User: My target is a PqqD family protein from Alteromonadaceae. Where does my nanobody sit on it?

Target: MPNKPNAVKLAESALVQKVSEEMVILDVNNGQYYTLNEVAADMVELVRLGSSTDEIVNAICSQYDAKESEVEADLHALLATLLDKQLVYSVD

Starting nanobody: EVQLVESGGGLVQAGGSLRLSCVASGIISLGPAMAWYRQPPGNERDWVATIGRFSIIYADSVKGRFTVSRDNAKNTLYLQMNSLEPEDTATYYCWDFDNDIWGQGTLVTVSS

A model of the two together, with the target as the first chain:
Amino acid sequence: MPNKPNAVKLAESALVQKVSEEMVILDVNNGQYYTLNEVAADMVELVRLGSSTDEIVNAICSQYDAKESEVEADLHALLATLLDKQLVYSVD
Amino acid sequence: EVQLVESGGGLVQAGGSLRLSCVASGIISLGPAMAWYRQPPGNERDWVATIGRFSIIYADSVKGRFTVSRDNAKNTLYLQMNSLEPEDTATYYCWDFDNDIWGQGTLVTVSS
């Protein structure tokens, strides 16, 4: 079952590269990579900068004029995916 | 209780295309965070993509070939699969992240 972390950090093995408005994450441990669209890329950039989940939700809501509940659910699903792939870790 | 039903699977030649649908039945809308998984014959279920209302992340194996989308008015999640390869042969499942509900799956067979 996915957890709802309050804050996460990028794993040292996760190399992030912005490509156009999207993002690629390379896991150097296994050579797998992941492609993120513009909104997911913005969320991960905020993780890289040290923002908490609440701060990320607020920033995305402002940037995209989006409802808080939808952004919260969206972010938690993205983070659960990244946690499962060990691309981020929880700092709770 | 929400039920998810996948459809659109079938037999297709390599290089072909299919569009899968996942319909949330009956009572409430398609969840805000959804995913596609696939289970190749005799193997574990593999993650394909996660889609929220705004954010999308894809597995490496499907980059550029698969596109996930949603139509909230129709309570439907889609997976457009292009340039299919025999390695894409699997039962495809949609999953509602927050409710932890899986569909029953739709079989895709890609022949060489």

Reply: It is modelled across the target's helices and a neighbouring strand, mainly through CDR2. Nothing here is measured in a lab: the structures are predicted, and each effect is judged from the computed interface. Numbering is sequential along each chain, with no antibody scheme.

User: Each round is compared with the reference, the best design so far. Is the nanobody's Ser55His variant predicted to be the better binder?

Reply: No, predicted worse. In CDR2, Ser55 lies against target Val39 and Ala40 and hydrogen-bonds to Asp74. Histidine still bonds to Asp74 but leaves Val39 for Ala77 and Leu78, suggesting that the ring is too large for serine's niche.

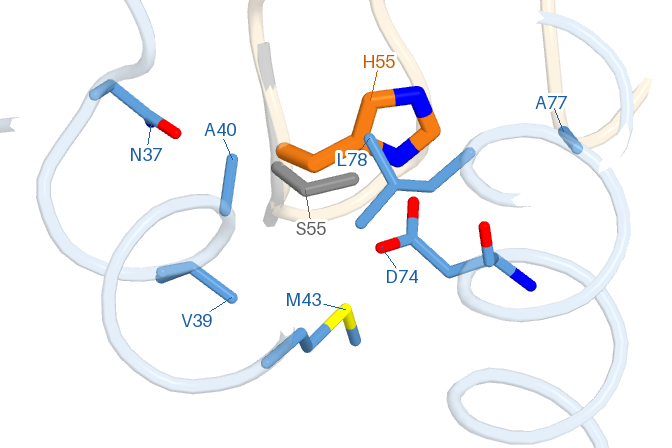
Ser55His near target Val39, Ala40 and Asp74, with the old side chain gray, the new one orange and target residues blue. Here and below, any dashes link polar atoms that lie close in one sampled model; some don't hold up in repeat predictions, and the text doesn't count them.

User: Do Arg53Phe, Ile57Asp and Asp98Ser make it a weaker binder?

Reply: Yes, predicted far weaker, with no reliable placement on the target. In the reference, Arg53 forms a salt bridge with target Glu70, Ile57 rests on target Tyr34, Leu36 and Leu78, and Asp98 in CDR3 grazes target Ala73. Burying a charge at 57 is a plausible cause, though the swaps aren't separated.

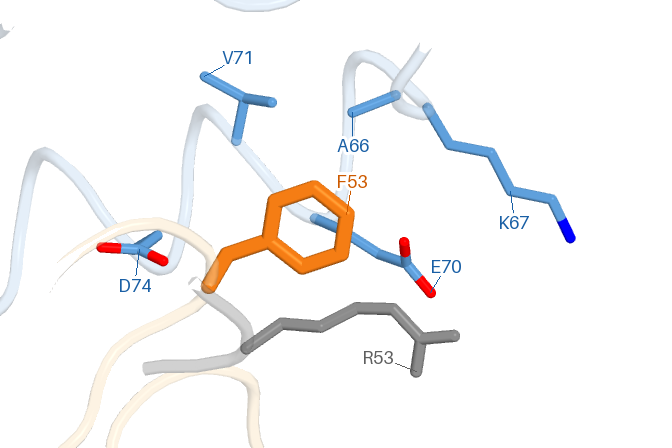
Arg53Phe, overlaid on the earlier pose, near target Glu70 and Asp74.

User: Should Gly52Asp with Tyr58Phe and Asp100Gly be avoided?

Reply: Yes, predicted binding drops sharply, and the pose becomes uncertain. Beforehand, Gly52 in CDR2 just brushes target Asp74, Tyr58 pairs its backbone with target Thr35, and Asp100 in CDR3 makes no lasting contact. An aspartate at 52 may crowd and repel Asp74.

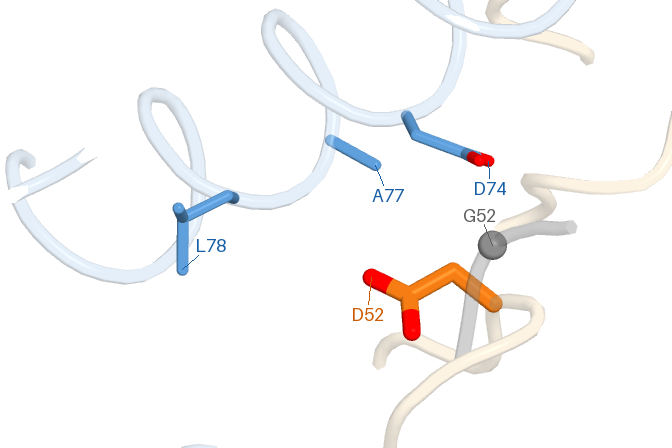
Gly52Asp near target Asp74, Ala77 and Leu78.

User: Should I expect Gly52Tyr to leave binding intact, or change it?

Reply: Expect a large change for the worse. No convincing complex emerges, and this swap alone is responsible. Glycine probably lets the loop approach the helix at target Asp74, leaving no room for a ring.

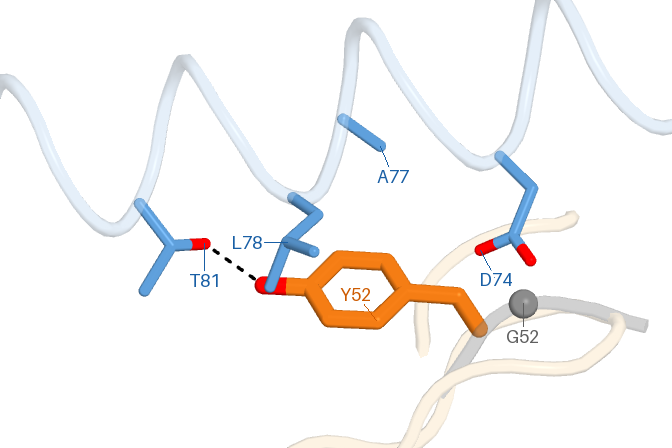
Gly52Tyr near target Asp74, Ala77, Leu78 and Thr81.

User: Is Ile56Leu predicted to bind better?

Reply: No, predicted comparable, so isoleucine stays. Both residues touch target Asn37 and hydrogen-bond to it through the CDR2 backbone, which a similar side chain need not disturb.

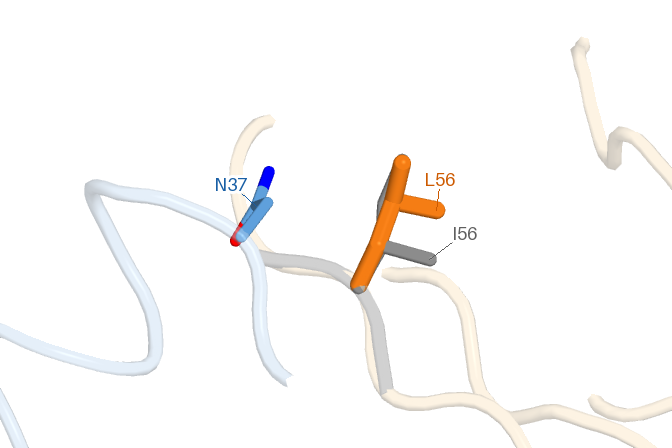
Ile56Leu beside target Asn37.

User: Does Ser55Thr weaken binding?

Reply: No, it is predicted to strengthen it, and this variant becomes the reference. Threonine keeps serine's hydrogen bonds to target Asp74 and its contact with Val39 and Ala40, while now nestling against Met43 and Asp74. The added methyl seems to fill spare room without displacing the hydroxyl.

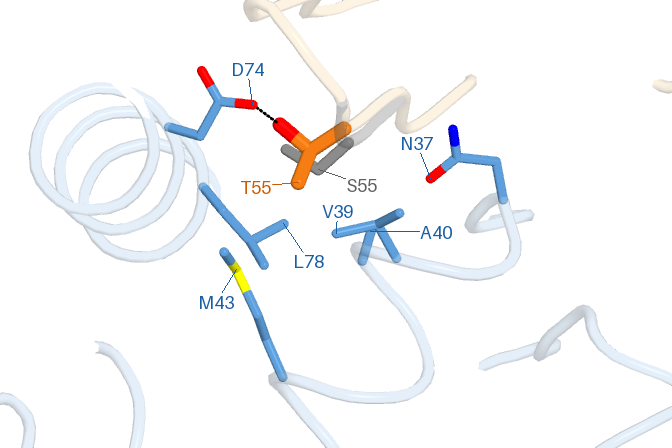
Ser55Thr among target Val39, Ala40, Met43 and Asp74.

User: Should I avoid combining Pro32Val, Thr50His and Thr55Phe?

Reply: Yes, predicted binding drops. Position 32 in CDR1 still touches target Ala73, and position 50 in CDR2 still bonds to target Thr81, though framework Trp47 loses touch with that residue. Phe55 gives up the side-chain bond to target Asp74 and trades Val39 and Met43 for Ala77 and Leu78. The resemblance to His55 makes bulk here a suspect.

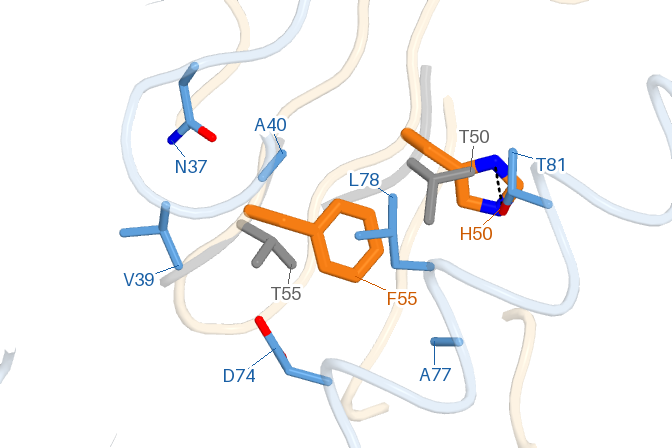
Thr55Phe and Thr50His near target Ala40, Asp74, Leu78 and Thr81.

User: Would Arg53Ser leave binding intact, or change it?

Reply: It is predicted to leave it intact, and the reference stands. Serine retains the contact with target Glu70 and the backbone bond to Asp74. Arginine's starting salt bridge is already absent in this reference, so there may be little to lose.

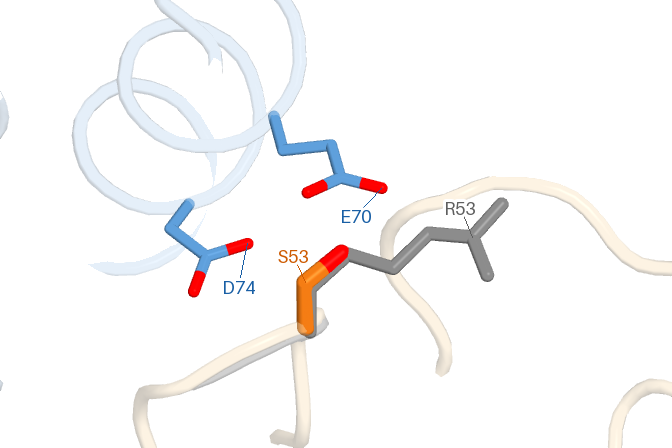
Arg53Ser beside target Glu70 and Asp74.

User: Is the Asp98Leu variant predicted to be the better binder?

Reply: No, predicted comparable, so it isn't kept. Aspartate only skims target His76, and leucine skims both His76 and Met1. The binder's Phe97 gains contact with His76, without evident benefit.

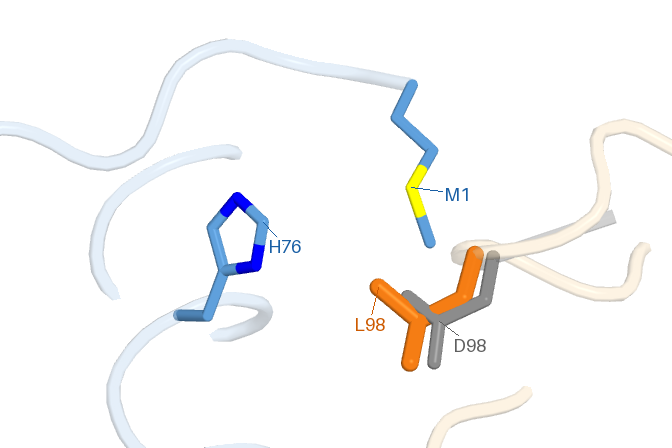
Asp98Leu near target Met1 and His76.

User: Do Pro32Lys, Arg53Ser and Ile57Met weaken the binder?

Reply: No, it is predicted stronger, and all three enter the reference. Lys32 adds target Ser69 to the Ala73 contact, while Ser53 keeps arginine's contacts. Met57 stays on target Tyr34 and Leu36 but reaches Thr81 and Leu82 instead of Leu78. Elsewhere, framework Asp46 and Lys63 gain salt bridges to target Lys85 and Glu22, respectively.

Flexible methionine may suit this hydrophobic patch between strand and helix. Arg53Ser alone is neutral, which points toward the other swaps without singling out either.

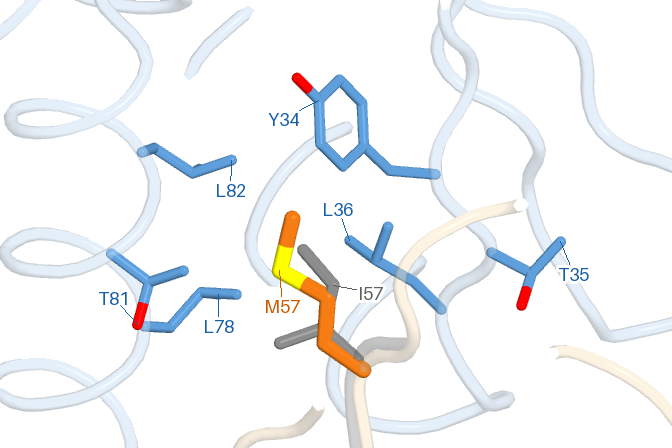
Ile57Met among target Tyr34, Leu36, Leu78, Thr81 and Leu82.

User: Should Lys32Asn with Phe54Tyr and Ala59Val be avoided?

Reply: Not necessarily; the set is predicted neutral, though it isn't adopted. In CDR2, Tyr54 adds hydrogen bonds to target Glu70 and the Lys67 backbone, and Val59 settles against target Gln32 and Tyr34. However, Asn32 loses target Ser69, and Met57 shifts from target Tyr34 and Leu82 to Leu78. Gains and losses may cancel.

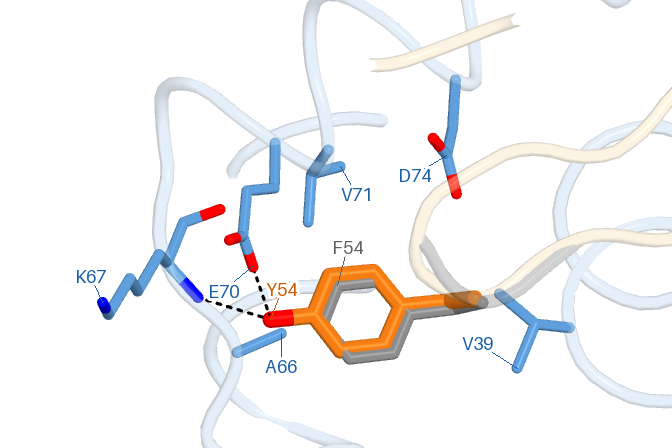
Phe54Tyr near target Val39, Lys67 and Glu70.

User: Should I expect Phe54Leu to preserve binding, or change it?

Reply: Expect it preserved, with the reference unchanged. Leucine keeps the backbone bonds to target Asn37 and Asp74 and the contact with Val39, but no longer reaches Ala66, Glu70 or Val71. The ring's wider coverage appears dispensable.

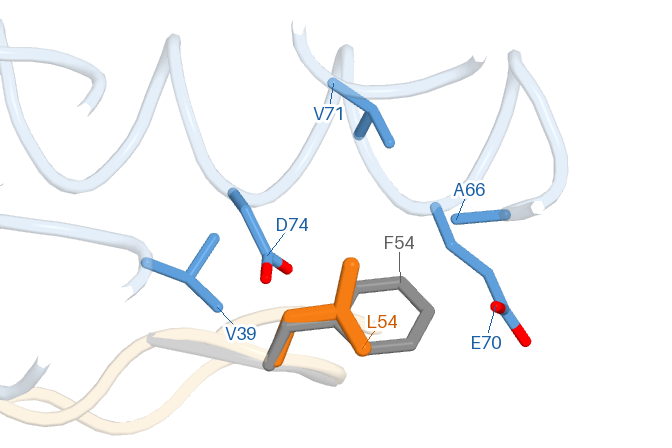
Phe54Leu near target Val39, Ala66, Glu70 and Val71.

User: Is a variant with Gly52Ser, Phe54Asp and Phe97Ile predicted to bind better?

Reply: No, predicted far worse, with no trustworthy pose to inspect. Ser52 may crowd target Asp74, Asp54 would bring negative charge near target Glu70 and Asp74, and Ile97 removes the ring lying on target Ala77 and Ala80. Any of these could contribute.

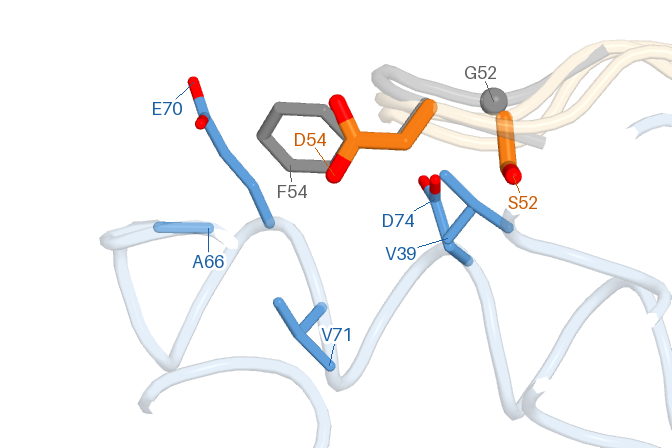
Phe54Asp and Gly52Ser, overlaid on the earlier pose, near target Val39, Glu70 and Asp74.

User: Do Ser53Trp, Thr55Lys and Ile56Tyr make binding weaker?

Reply: Yes, predicted much weaker, and the nanobody's position is unresolved. All three enlarge residues whose backbones bond to target Asp74 or Asn37 in the reference. Lysine in threonine's snug niche is a likely problem, but this round cannot isolate it.

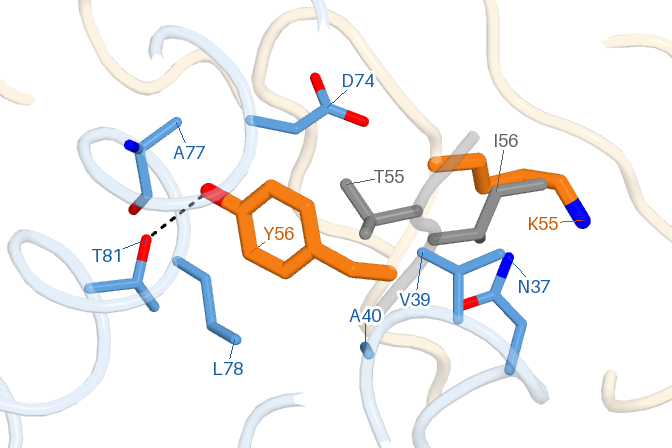
Thr55Lys and Ile56Tyr near target Asn37, Ala40 and Asp74.

User: Should Phe97Trp be avoided?

Reply: Yes, computed binding drops. Either CDR3 ring lies on target Ala77 and Ala80, but the binder's Thr50 loses its contact with Ala77. The larger ring may nudge the interface, although the contacts explain little.

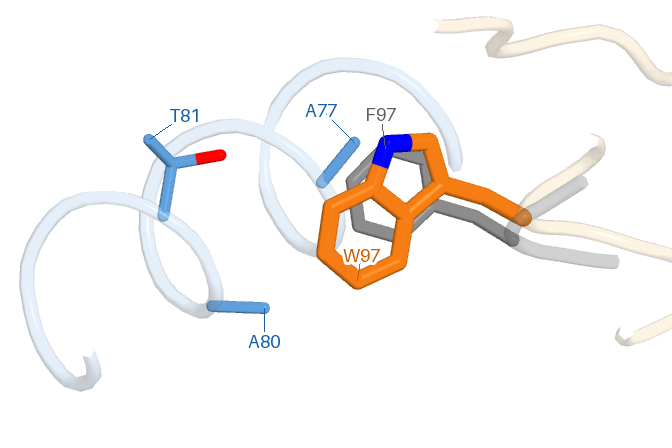
Phe97Trp near target Ala77, Ala80 and Thr81.

User: Would Ser53Thr leave binding intact, or alter it?

Reply: Predicted binding stays intact, and serine is retained. Threonine likewise touches target Glu70 and bonds through its backbone to Asp74, so its methyl appears to add little here.

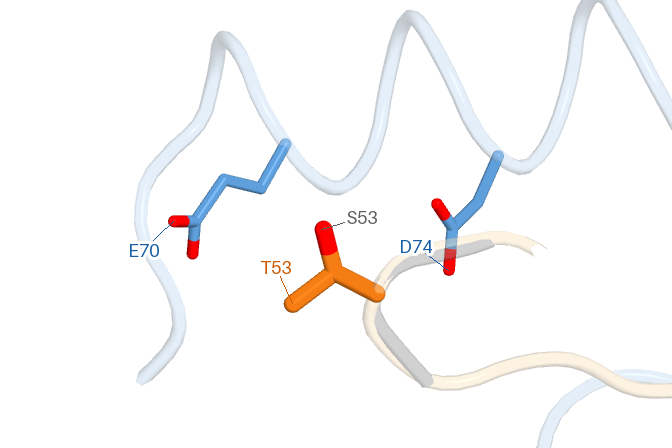
Ser53Thr beside target Glu70 and Asp74.

User: Are Ala33Thr, Ser53Phe and Met57Asp together predicted to give a better binder?

Reply: No, a far worse one is predicted, with no dependable bound arrangement. In the reference, Ala33 in CDR1 only grazes target Ala73 and Ala77. Asp57 would put a charge where methionine meets target Tyr34, Leu36 and Leu82. That echoes the second round, but both variants also place Phe53 by target Glu70, so the cause stays open.

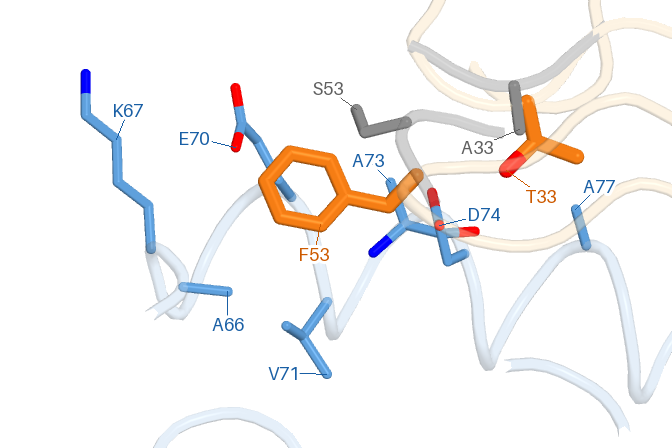
Ser53Phe and Ala33Thr, overlaid on the earlier pose, near target Glu70, Ala73 and Ala77.

User: Should I avoid Tyr58Gln?

Reply: Not necessarily; it is predicted neutral, and the reference holds. Glutamine keeps the backbone pairing with target Thr35 on the strand, an interaction that needs no aromatic ring.

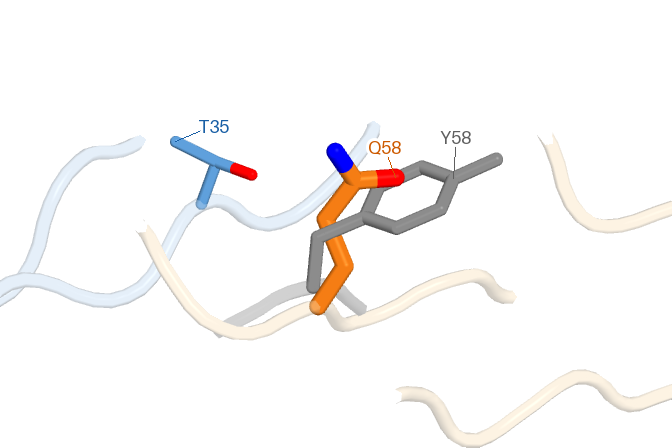
Tyr58Gln beside target Thr35.

User: Which design comes out best overall?

Reply: The one carrying Pro32Lys, Arg53Ser, Ser55Thr and Ile57Met. It is predicted to bind far better than the start, with a confidently modelled interface.

Its sequence: EVQLVESGGGLVQAGGSLRLSCVASGIISLGKAMAWYRQPPGNERDWVATIGSFTIMYADSVKGRFTVSRDNAKNTLYLQMNSLEPEDTATYYCWDFDNDIWGQGTLVTVSS

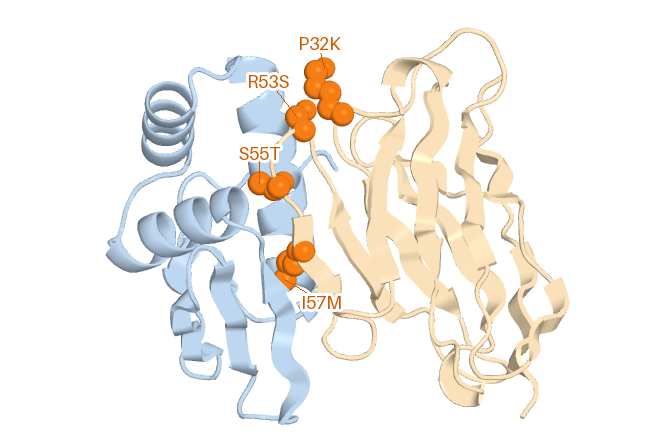
The whole final complex, with the target pale blue, the binder pale orange and side chains that differ from the start as orange spheres.

User: What does this target want from a binder?

Reply: The predictions favor a close-fitting CDR2 whose backbone bonds to target Thr35, Asn37 and Asp74, flanked by the binder's Trp47 and Phe97. On the binder, they favor glycine at 52, threonine's hydroxyl and methyl at 55, a hydrophobic side chain such as methionine at 57, and phenylalanine over tryptophan at 97. Positions that bond through their backbone allow more choice: arginine, serine or threonine at 53, phenylalanine or leucine at 54, isoleucine or leucine at 56, and tyrosine or glutamine at 58.

They disfavor bulky side chains at 52 and 55. On the less certain evidence of combined swaps, they also disfavor aspartate at 52 or 54, beside the target's acidic helix face, and at 57, against its hydrophobic patch.